Researcher: The target is TusB, a sulfurtransferase complex subunit from Gammaproteobacteria, and the binder is an antibody Fv.

Target: MQLHILNSSASLSRCQSSISDTDSIILIEDAVVLSTSILQKVSASIAVFALNDDLARRGINPPDRIKALSFSEFVDLCADHTQCLSW

Starting design: VH: QVQLQQSGPRLVRPSQTLSLTCAISGDSISSGVSILSWIRQSPSRGLEWLGRTYVNIILKDDYAVSVKSRITVNPDTSRNQFTLQLNSVTPEDTALYYCARIKFTRTPELTVKGYWGQGTLVTVSS VL: QSALTQPASVSGSPGQSITISCTGTSSDIGRFIDVSWYQQHPDKAPKVLLYEVNYRPSGVSSRFSGSKSGNTASLTISGLQAEDQADYHCSSLTDDNEDVFGGGTKLTVL

Here is the predicted structure of the unmutated complex.
């Protein structure tokens, strides 16, 4: 089970073919803008997260399915996965 | 005992570069996830955050708008330290400078520990 | 001028509870989770008391607790003790991805 860390609006296109249905995604920095579209582009089985304060400073309210995390929760999420891949 | 040990000049002339070092003893800078920061304190402005960098988590460095054009914060994991460079200093940069670390570890629960150096009083004067 | 407003001073008697406020705007505290509190004794470096509003780092007494509502964060110290006499600072992330501090509050234990 891998965690895919996306940090820009272009990150999804770079990783999309590498995501398996058991993986998770977190949106950080500029990638939080993807929160409005990403759920139509990935399997419903994939858990999607976003960093809360990156959403907040951009004025984005994510869909309910995307869980907004604190920094400490982001660290926990990374520790819960066997690999973390940055795109 | 984990300590942050600061070093650097106490007197710097205007227009020069202020360089400060924060060495970590009793722990590795690469242990866990860290936020590494520089903060200064003066009677007139109180505590003022200057910038931060990260270890073992990929996020962009950020700096205070007031110093962003003149500042760099760099980790040096091989020397177990991190540094502040502040270019083109003026007397308004006179302050007590602190380094700080917030460390996150998971064993098996998340543990957060905060550390501050003892401060370096820097005077910018001719 | 501090971006975050704290009362200049607060006092309390041993055993009582006190609350210190930290108020800003939506752009410098209201929207953010990354809000911290620090204790600073005279001539000492600050010490982290709370992180992410109400998280206590290892070694911090459960007498310290935090909350946030709208644009105001609060530090509560219960069971006030003489050693709690210190300056208290808040900080928060901002829309500019900076950390900003409050002006500080001097707590006197009577």
């Amino acid at each position: 089970m891998q965690l895919h860390i996306l940090n820009s609006s272009a990150s999804l296109s770079r990783c999309q073919s590498s995501i398996s249905d058991t993986d998770s995604i977190i949106l950080i920095e500029d990638a939080v803008v993807l929160s409005t579209s990403i759920l139509q582009k990935v399997s419903a089985s994939i858990a999607v997260f976003a960093l809360n304060d990156d959403l907040a400073r951009r004025g984005i309210n994510p869909p309910d399915r995307i869980k907004a995390l604190s920094f400490s929760e982001f660290v926990d999420l990374c520790a819960d996965h066997t690999q973390c891949l940055s795109w | 005992q984990v300590q942050l040990q600061q070093s650097g000049p106490r007197l710097v002339r205007p227009s020069q570069t202020l360089s400060l070092t924060c060495a970590i003893s009793g722990d590795s800078i690469s242990s866990g996830v860290s936020i590494l920061s520089w903060i200064r304190q003066s009677p007139s402005r109180g505590l003022e955050w200057l910038g931060r960098t990260y270890v073992n988590i990929i996020l962009k460095d950020d700096y205070a708008v007031s110093v962003k054009s003149r500042i760099t914060v760099n980790p040096d994991t091989s020397r177990n330290q991190f540094t502040l460079q502040l270019n083109s200093v003026t007397p308004e940069d006179t302050a007590l400078y602190y380094c700080a670390r917030i460390k996150f570890t998971r064993t098996p629960e998340l543990t957060v520990k905060g550390y501050w150096g003892q401060g370096t009083l820097v005077t910018v004067s001719s | 001028q501090s971006a975050l407003t704290q009362p200049a001073s607060v006092s309390g008697s041993p055993g009582q509870s006190i609350t210190i406020s930290c108020t800003g705007t939506s752009s410098d505290i209201g929207r953010f989770i990354d809000v911290s509190w620090y204790q600073q004794h005279p001539d000492k470096a600050p010490k982290v008391l709370l992180y992410e509003v109400n998280y206590r780092p290892s070694g911090v007494s459960s007498r310290f607790s935090g909350s946030k509502s709208g644009n105001t964060a609060s530090l509560t110290i219960s069971g006030l003790q003489a050693e709690d006499q210190a300056d208290y600072h808040c900080s928060s992330l901002t829309d500019d991805n900076e950390d900003v501090f409050g002006g500080g509050t001097k707590l006197t234990v009577l």

How does the design sit?

Modeller: Every structure and outcome here is a computed prediction, and none is an experimental measurement. Numbering runs sequentially along each chain.

VH covers a hydrophobic patch formed by target Phe71, Phe74 and Val75, while VH Arg106 makes salt bridges with target Asp76 and Asp80. VL's CDR-L1 and CDR-L3 meet the target helix carrying Asp53, Ala56 and Arg57. In CDR-L2, VL Glu52 hydrogen-bonds to target Ser70 and Ser72 and the backbone of Phe71 and Ser72.

Researcher: What does VL F32M do in CDR-L1?

Modeller: It is predicted to be harmful. Methionine touches target Asp53, Ala56 and Arg57 as phenylalanine does, but VL Ile33 and Asp34 lose their backbone hydrogen bonds to Asp53. The flat ring may help position the loop.

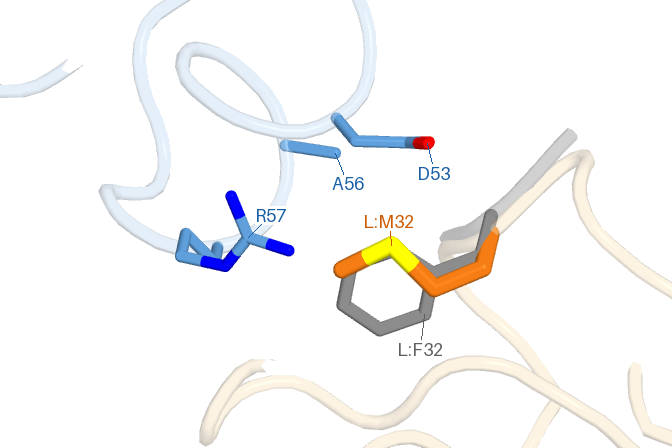
VL F32M beside target Asp53, Ala56 and Arg57, with the old side chain gray, the new one orange and the target blue. Only one of the repeated predictions is pictured each time, with dashes for its possible hydrogen bonds; the description keeps to bonds found in a majority of the models.

Researcher: And VL R31Y/D34R, in the same loop?

Modeller: The calculation disfavors the pair. VL Arg34 turns a like-charge encounter with target Asp53 into a salt bridge, but gives up a backbone hydrogen bond there. VL Tyr31 rests on target Ala56 without arginine's hydrogen bond. Either replacement could be responsible.

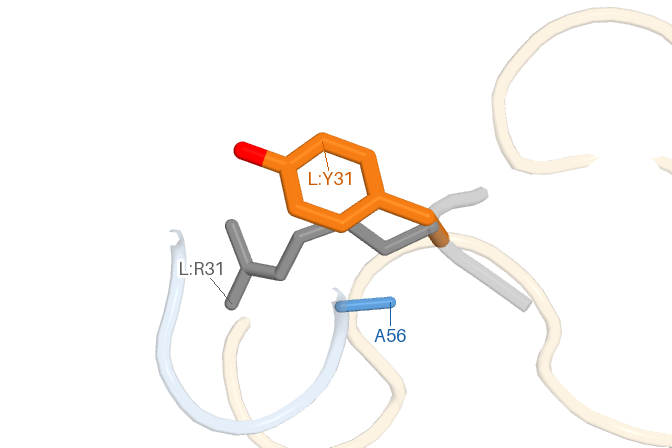
VL R31Y beside target Ala56.

Researcher: What about VL F32Y/E52D?

Modeller: This step is predicted to be harmless, with no gain, so the starting design stays. VL Tyr32 keeps target Asp53 and Arg57 but loses Ala56. The shorter VL Asp52 loses glutamate's hydrogen bonds and only grazes target Ser72. Those bonds appear dispensable in this pair, which preserves the negative charge.

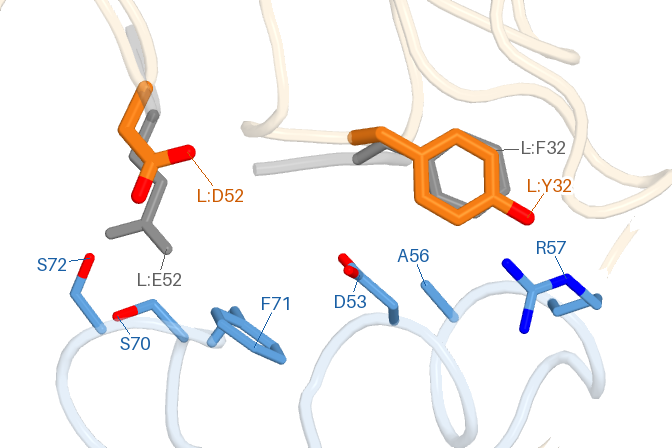
VL F32Y/E52D with target Asp53, Ala56, Arg57 and Ser70 through Ser72.

Researcher: How does VL R31W fare?

Modeller: It is a far poorer predicted binder. Arginine lies against target Ala56 and hydrogen-bonds to its backbone, whereas the tryptophan variant cannot be placed reliably. The bulky ring may not fit beside the helix.

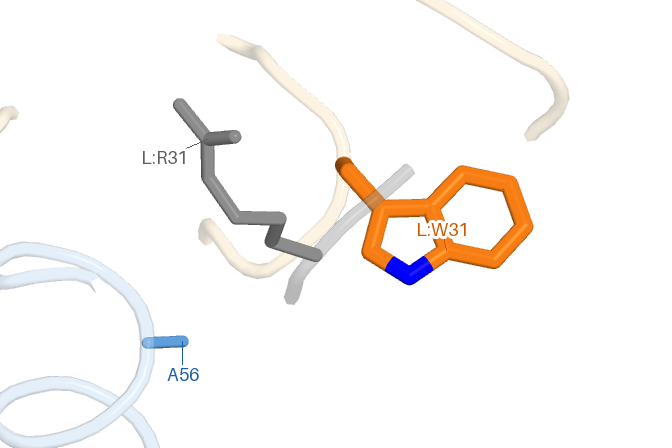
VL R31W near target Ala56.

Researcher: And VL E52H?

Modeller: It is strongly disfavored by the calculation, and no dependable binding arrangement emerges. Glutamate's carboxylate suits the hydroxyls and backbone amides around target Ser70 and Ser72. A mostly neutral ring is probably a poor substitute.

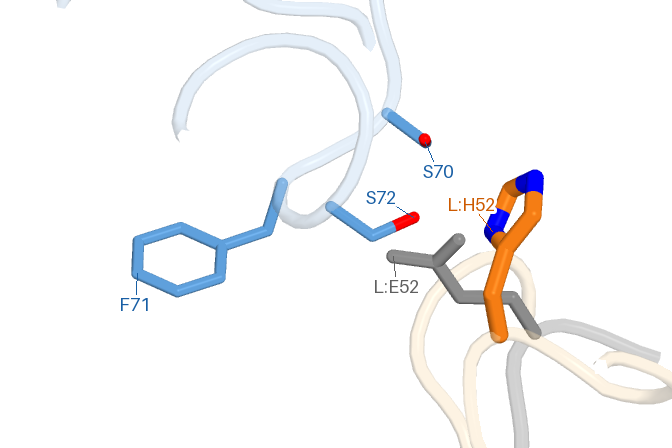
VL E52H near target Ser70, Phe71 and Ser72.

Researcher: In CDR-H2, what does VH L59V do?

Modeller: It gives a better predicted binder and becomes the best design so far. Leucine sits against target Ile28, Glu29 and Phe71, while valine only brushes Glu29, Phe71 and Phe74. Elsewhere, VH Arg106 gains packing against target Asp76, and the VL Asp95 backbone bonds to target Arg57. The smaller side chain may let the Fv settle differently.

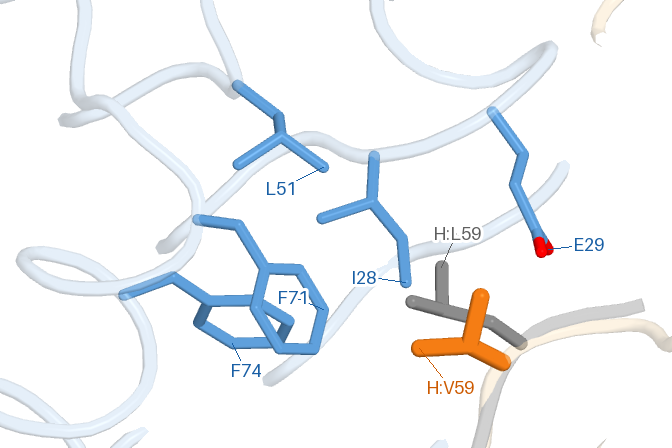
VH L59V among target Ile28, Glu29, Leu51, Phe71 and Phe74.

Researcher: On that background, what about VL F32L/T94N?

Modeller: Together they are predicted to be harmful. VL Leu32 loses the ring's contact with target Ala56, while VL Asn94, in CDR-L3, keeps threonine's backbone hydrogen bond to target Arg57. Losing the ring is a plausible cause, though this step does not isolate it.

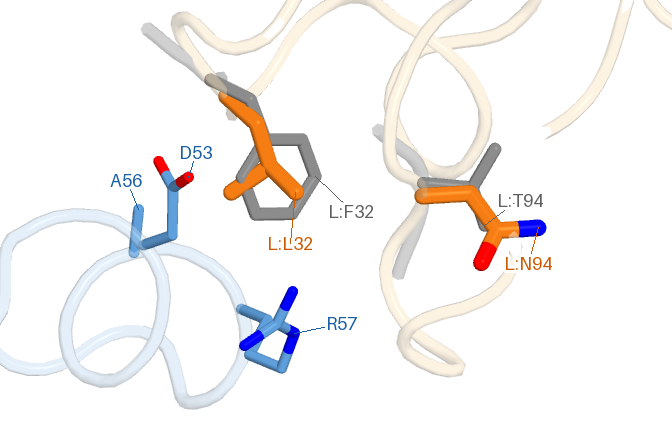
VL F32L/T94N with target Asp53, Ala56 and Arg57.

Researcher: What happens with VL Y55K, in CDR-L2?

Modeller: The calculation favors it, and it is carried forward with VH L59V. Tyrosine has no consistent contact, but lysine hydrogen-bonds to target Ser72. A flexible, positive side chain probably suits this polar spot next to target Glu73.

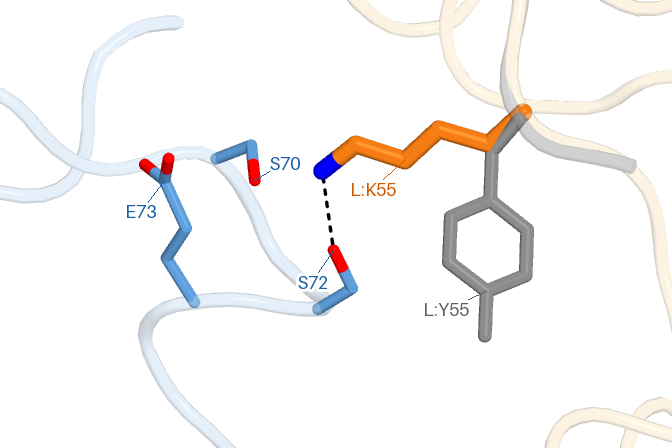
VL Y55K near target Ser70, Ser72 and Glu73.

Researcher: And VH I102L, in CDR-H3?

Modeller: It is predicted to be neutral and is not kept. Neither isomer steadily touches the target, and the loss of packing between VL Ile33 and target Asn52 has no evident cost.

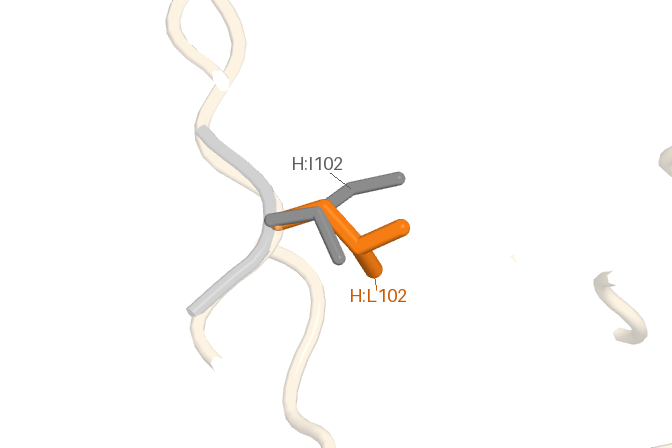
VH I102L, with no target residue close enough to draw.

Researcher: What about VH L110I with VL F32R?

Modeller: That makes a poorer predicted binder than the best design so far. In CDR-H3, VH Ile110 trades target Ser72 for Val75 while still touching Asp76, and VH Arg106 loses its hydrogen bond to the Asp76 backbone. VL Arg32 bonds to the backbone of target Asp53 in place of ring packing, and VL Arg31 gains hydrogen bonds too. The added bonds do not rescue the pair, and neither replacement can be singled out.

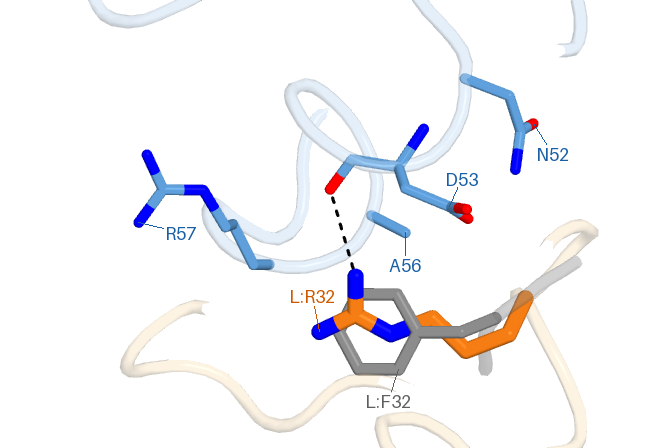
VL F32R beside target Asn52, Asp53, Ala56 and Arg57.

Researcher: How does VH I58L do, in CDR-H2?

Modeller: The calculation is indifferent, so isoleucine stays. It rests against target Ser86, whereas leucine only skims Ser86 and Ile28. That contact seems to contribute little.

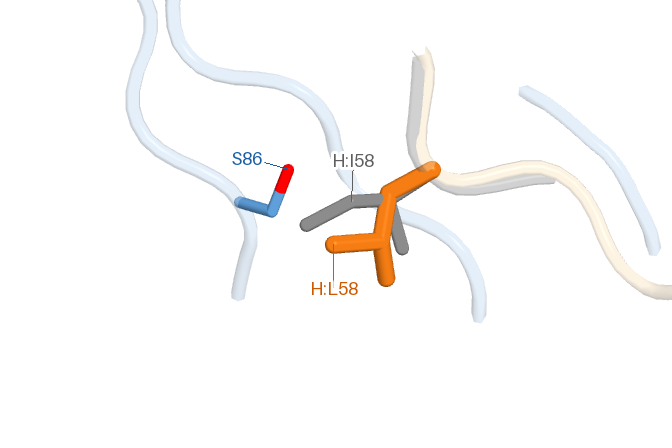
VH I58L beside target Ser86.

Researcher: And VL F32H?

Modeller: It is predicted to be harmless, though it is not adopted. Histidine loses target Ala56 but still lies against Asp53 and Arg57, adding a hydrogen bond to Asp53. Alongside the methionine result, this suggests that a flat ring matters more here than hydrophobicity.

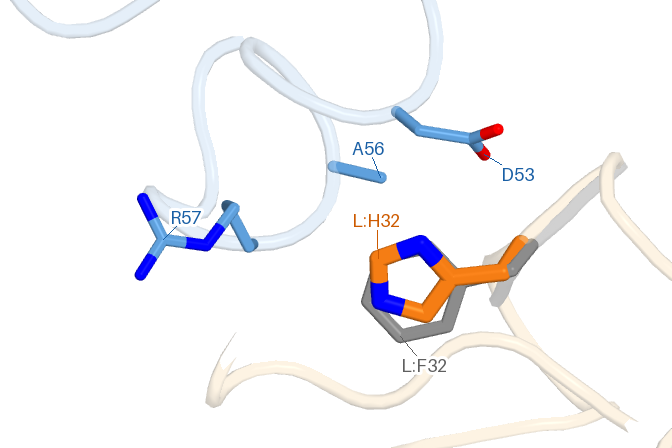
VL F32H with target Asp53, Ala56 and Arg57.

Researcher: What does VL N97Y do, in CDR-L3?

Modeller: Predicted binding is about the same, and asparagine stays. Tyrosine still leans on target Arg57 but exchanges the hydrogen bond there for bonds to target Asp54 and Arg58, while VL Phe32 loses target Ala56. The gains and losses may cancel.

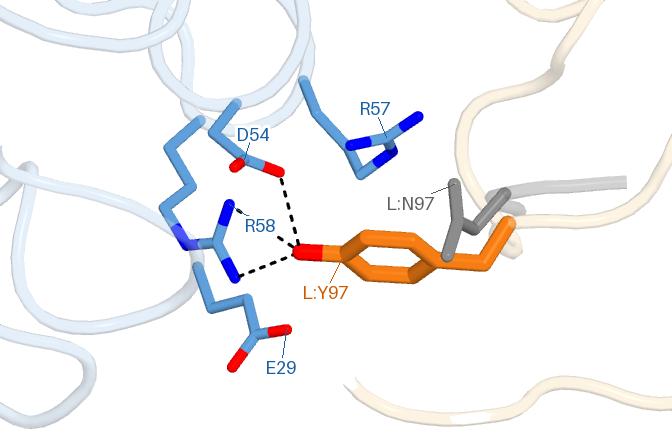
VL N97Y among target Glu29, Asp54, Arg57 and Arg58.

Researcher: What about VL F32N/E52N?

Modeller: The pair is predicted to be very harmful, leaving no trustworthy model of the complex. It removes both the ring against the target's Asp53 helix and the negative charge beside target Ser70 and Ser72. Either loss, or both, could matter.

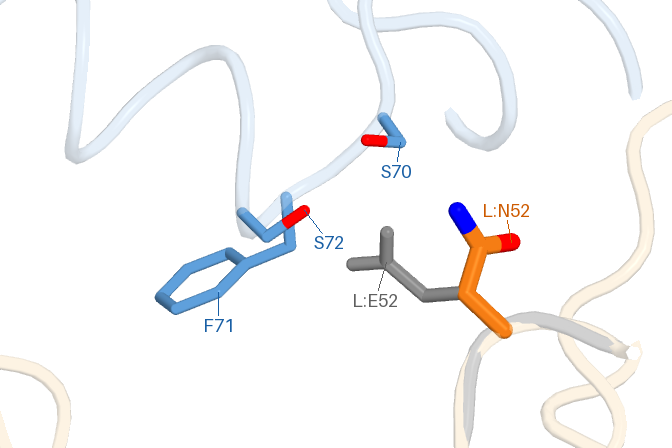
VL E52N, laid onto the earlier design's pose, near target Ser70, Phe71 and Ser72.

Researcher: And VH P108E in CDR-H3 with VL D28N in CDR-L1?

Modeller: This step is predicted to be helpful, and both replacements join the best design so far. Neither position holds a steady target contact before or after, though VL Lys55 gains a hydrogen bond to target Ser70. An indirect effect on loop shape is possible, but the contacts do not show which replacement helps.

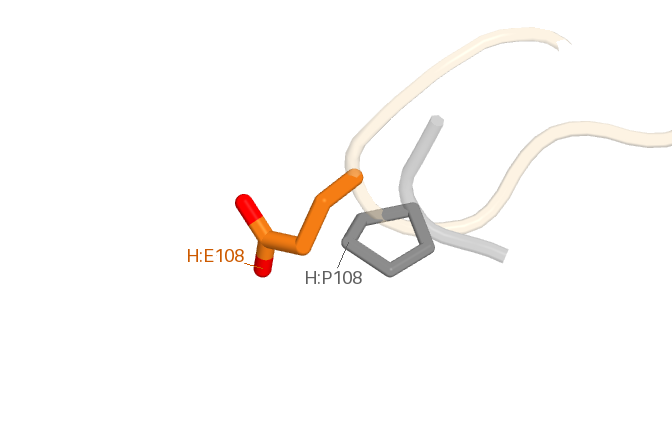
VH P108E, with no target residue near enough to appear.

Researcher: How does VL R31T compare?

Modeller: It is an equally good predicted binder, or nearly so, and is not retained. In this background arginine simply rests on target Ala56, and threonine does likewise. A new salt bridge from VL Lys55 to target Glu73 brings no clear benefit.

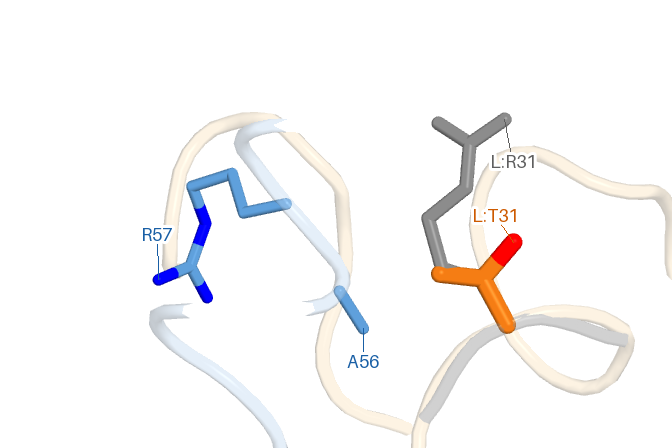
VL R31T near target Ala56 and Arg57.

Researcher: What happens with VL F32Y/E52Y?

Modeller: The calculation strongly disfavors it and finds no convincing way to seat the Fv. Because VL Tyr32 is tolerated alongside VL Asp52, suspicion falls on VL Tyr52, a large neutral ring where glutamate bonds to the target serines. That remains an inference, since the backgrounds differ.

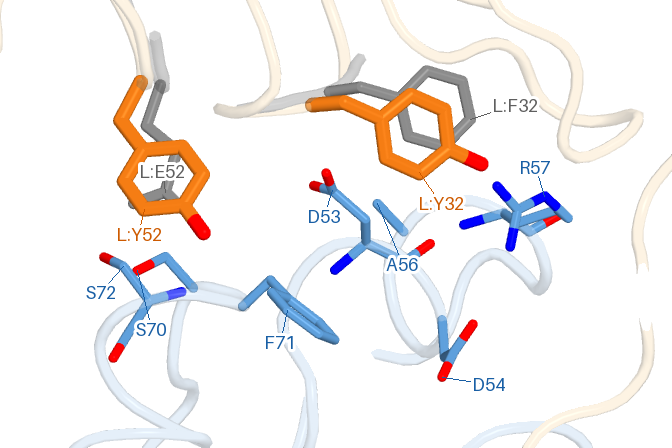
VL F32Y/E52Y, laid onto the earlier design's pose, near target Asp53, Ala56, Arg57 and Ser70 through Ser72.

Researcher: And VH I57P/K60G, in CDR-H2?

Modeller: It is a much poorer predicted binder. VH Pro57 keeps target Phe74 but loses isoleucine's contact with Phe71. VH Gly60 keeps the backbone hydrogen bond to target Glu29 without lysine's packing. Proline restricts a backbone and glycine loosens it, so either may also disturb the loop.

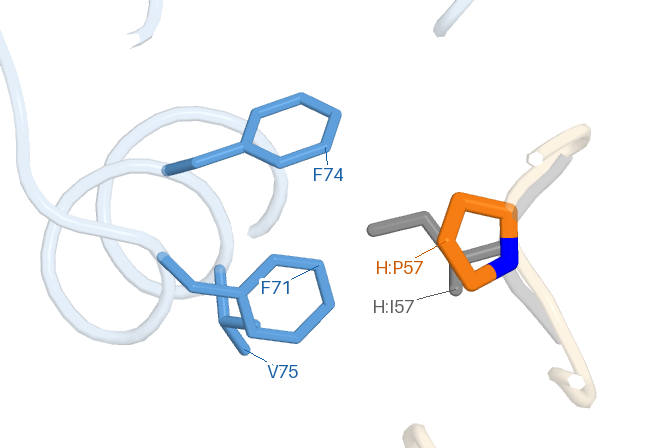
VH I57P beside target Phe71, Phe74 and Val75.

Researcher: Which design is best overall?

Modeller: The one carrying VH L59V/P108E and VL D28N/Y55K. It is a far better predicted binder than the start, and its interface is modelled with confidence.

Final design: VH: QVQLQQSGPRLVRPSQTLSLTCAISGDSISSGVSILSWIRQSPSRGLEWLGRTYVNIIVKDDYAVSVKSRITVNPDTSRNQFTLQLNSVTPEDTALYYCARIKFTRTEELTVKGYWGQGTLVTVSS VL: QSALTQPASVSGSPGQSITISCTGTSSNIGRFIDVSWYQQHPDKAPKVLLYEVNKRPSGVSSRFSGSKSGNTASLTISGLQAEDQADYHCSSLTDDNEDVFGGGTKLTVL

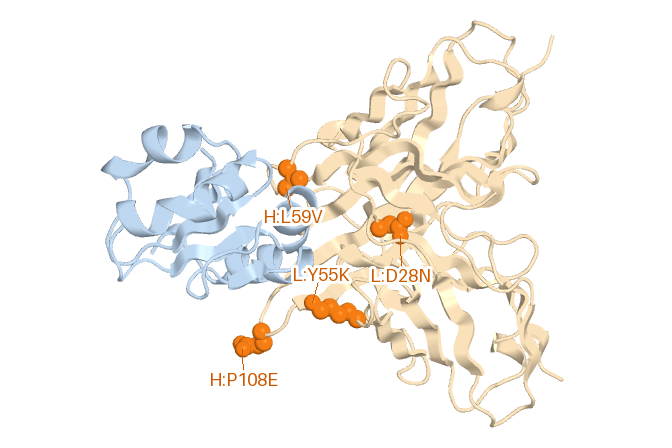
The whole final complex, with the target pale blue, the binder pale orange and side chains that differ from the start as orange spheres.

Researcher: What does this target want from a binder?

Modeller: The predictions favor hydrophobic cover for target Phe71, Phe74 and Val75, supplied by VH Val33, Ile35, Tyr54, Ile57 and Phe104, with VH Arg106 facing target Asp76 and Asp80. Most of these positions are never varied, so their roles rest on modelled contacts. At VH 59, valine is favored over leucine.

On VL, they favor an acidic side chain at 52 and lysine at 55, both by target Ser70 and Ser72. They also favor an aromatic ring at VL 32 against target Asp53 and Arg57, supported by backbone hydrogen bonds from CDR-L1 and CDR-L3. Away from direct contact, VH Glu108 and VL Asn28 are favored as a pair, and there is some latitude at VH 58, VH 102 and VL 97.

The predictions argue against neutral replacements at VL 52, nonaromatic ones at VL 32, tryptophan at VL 31, and proline at VH 57 combined with glycine at VH 60.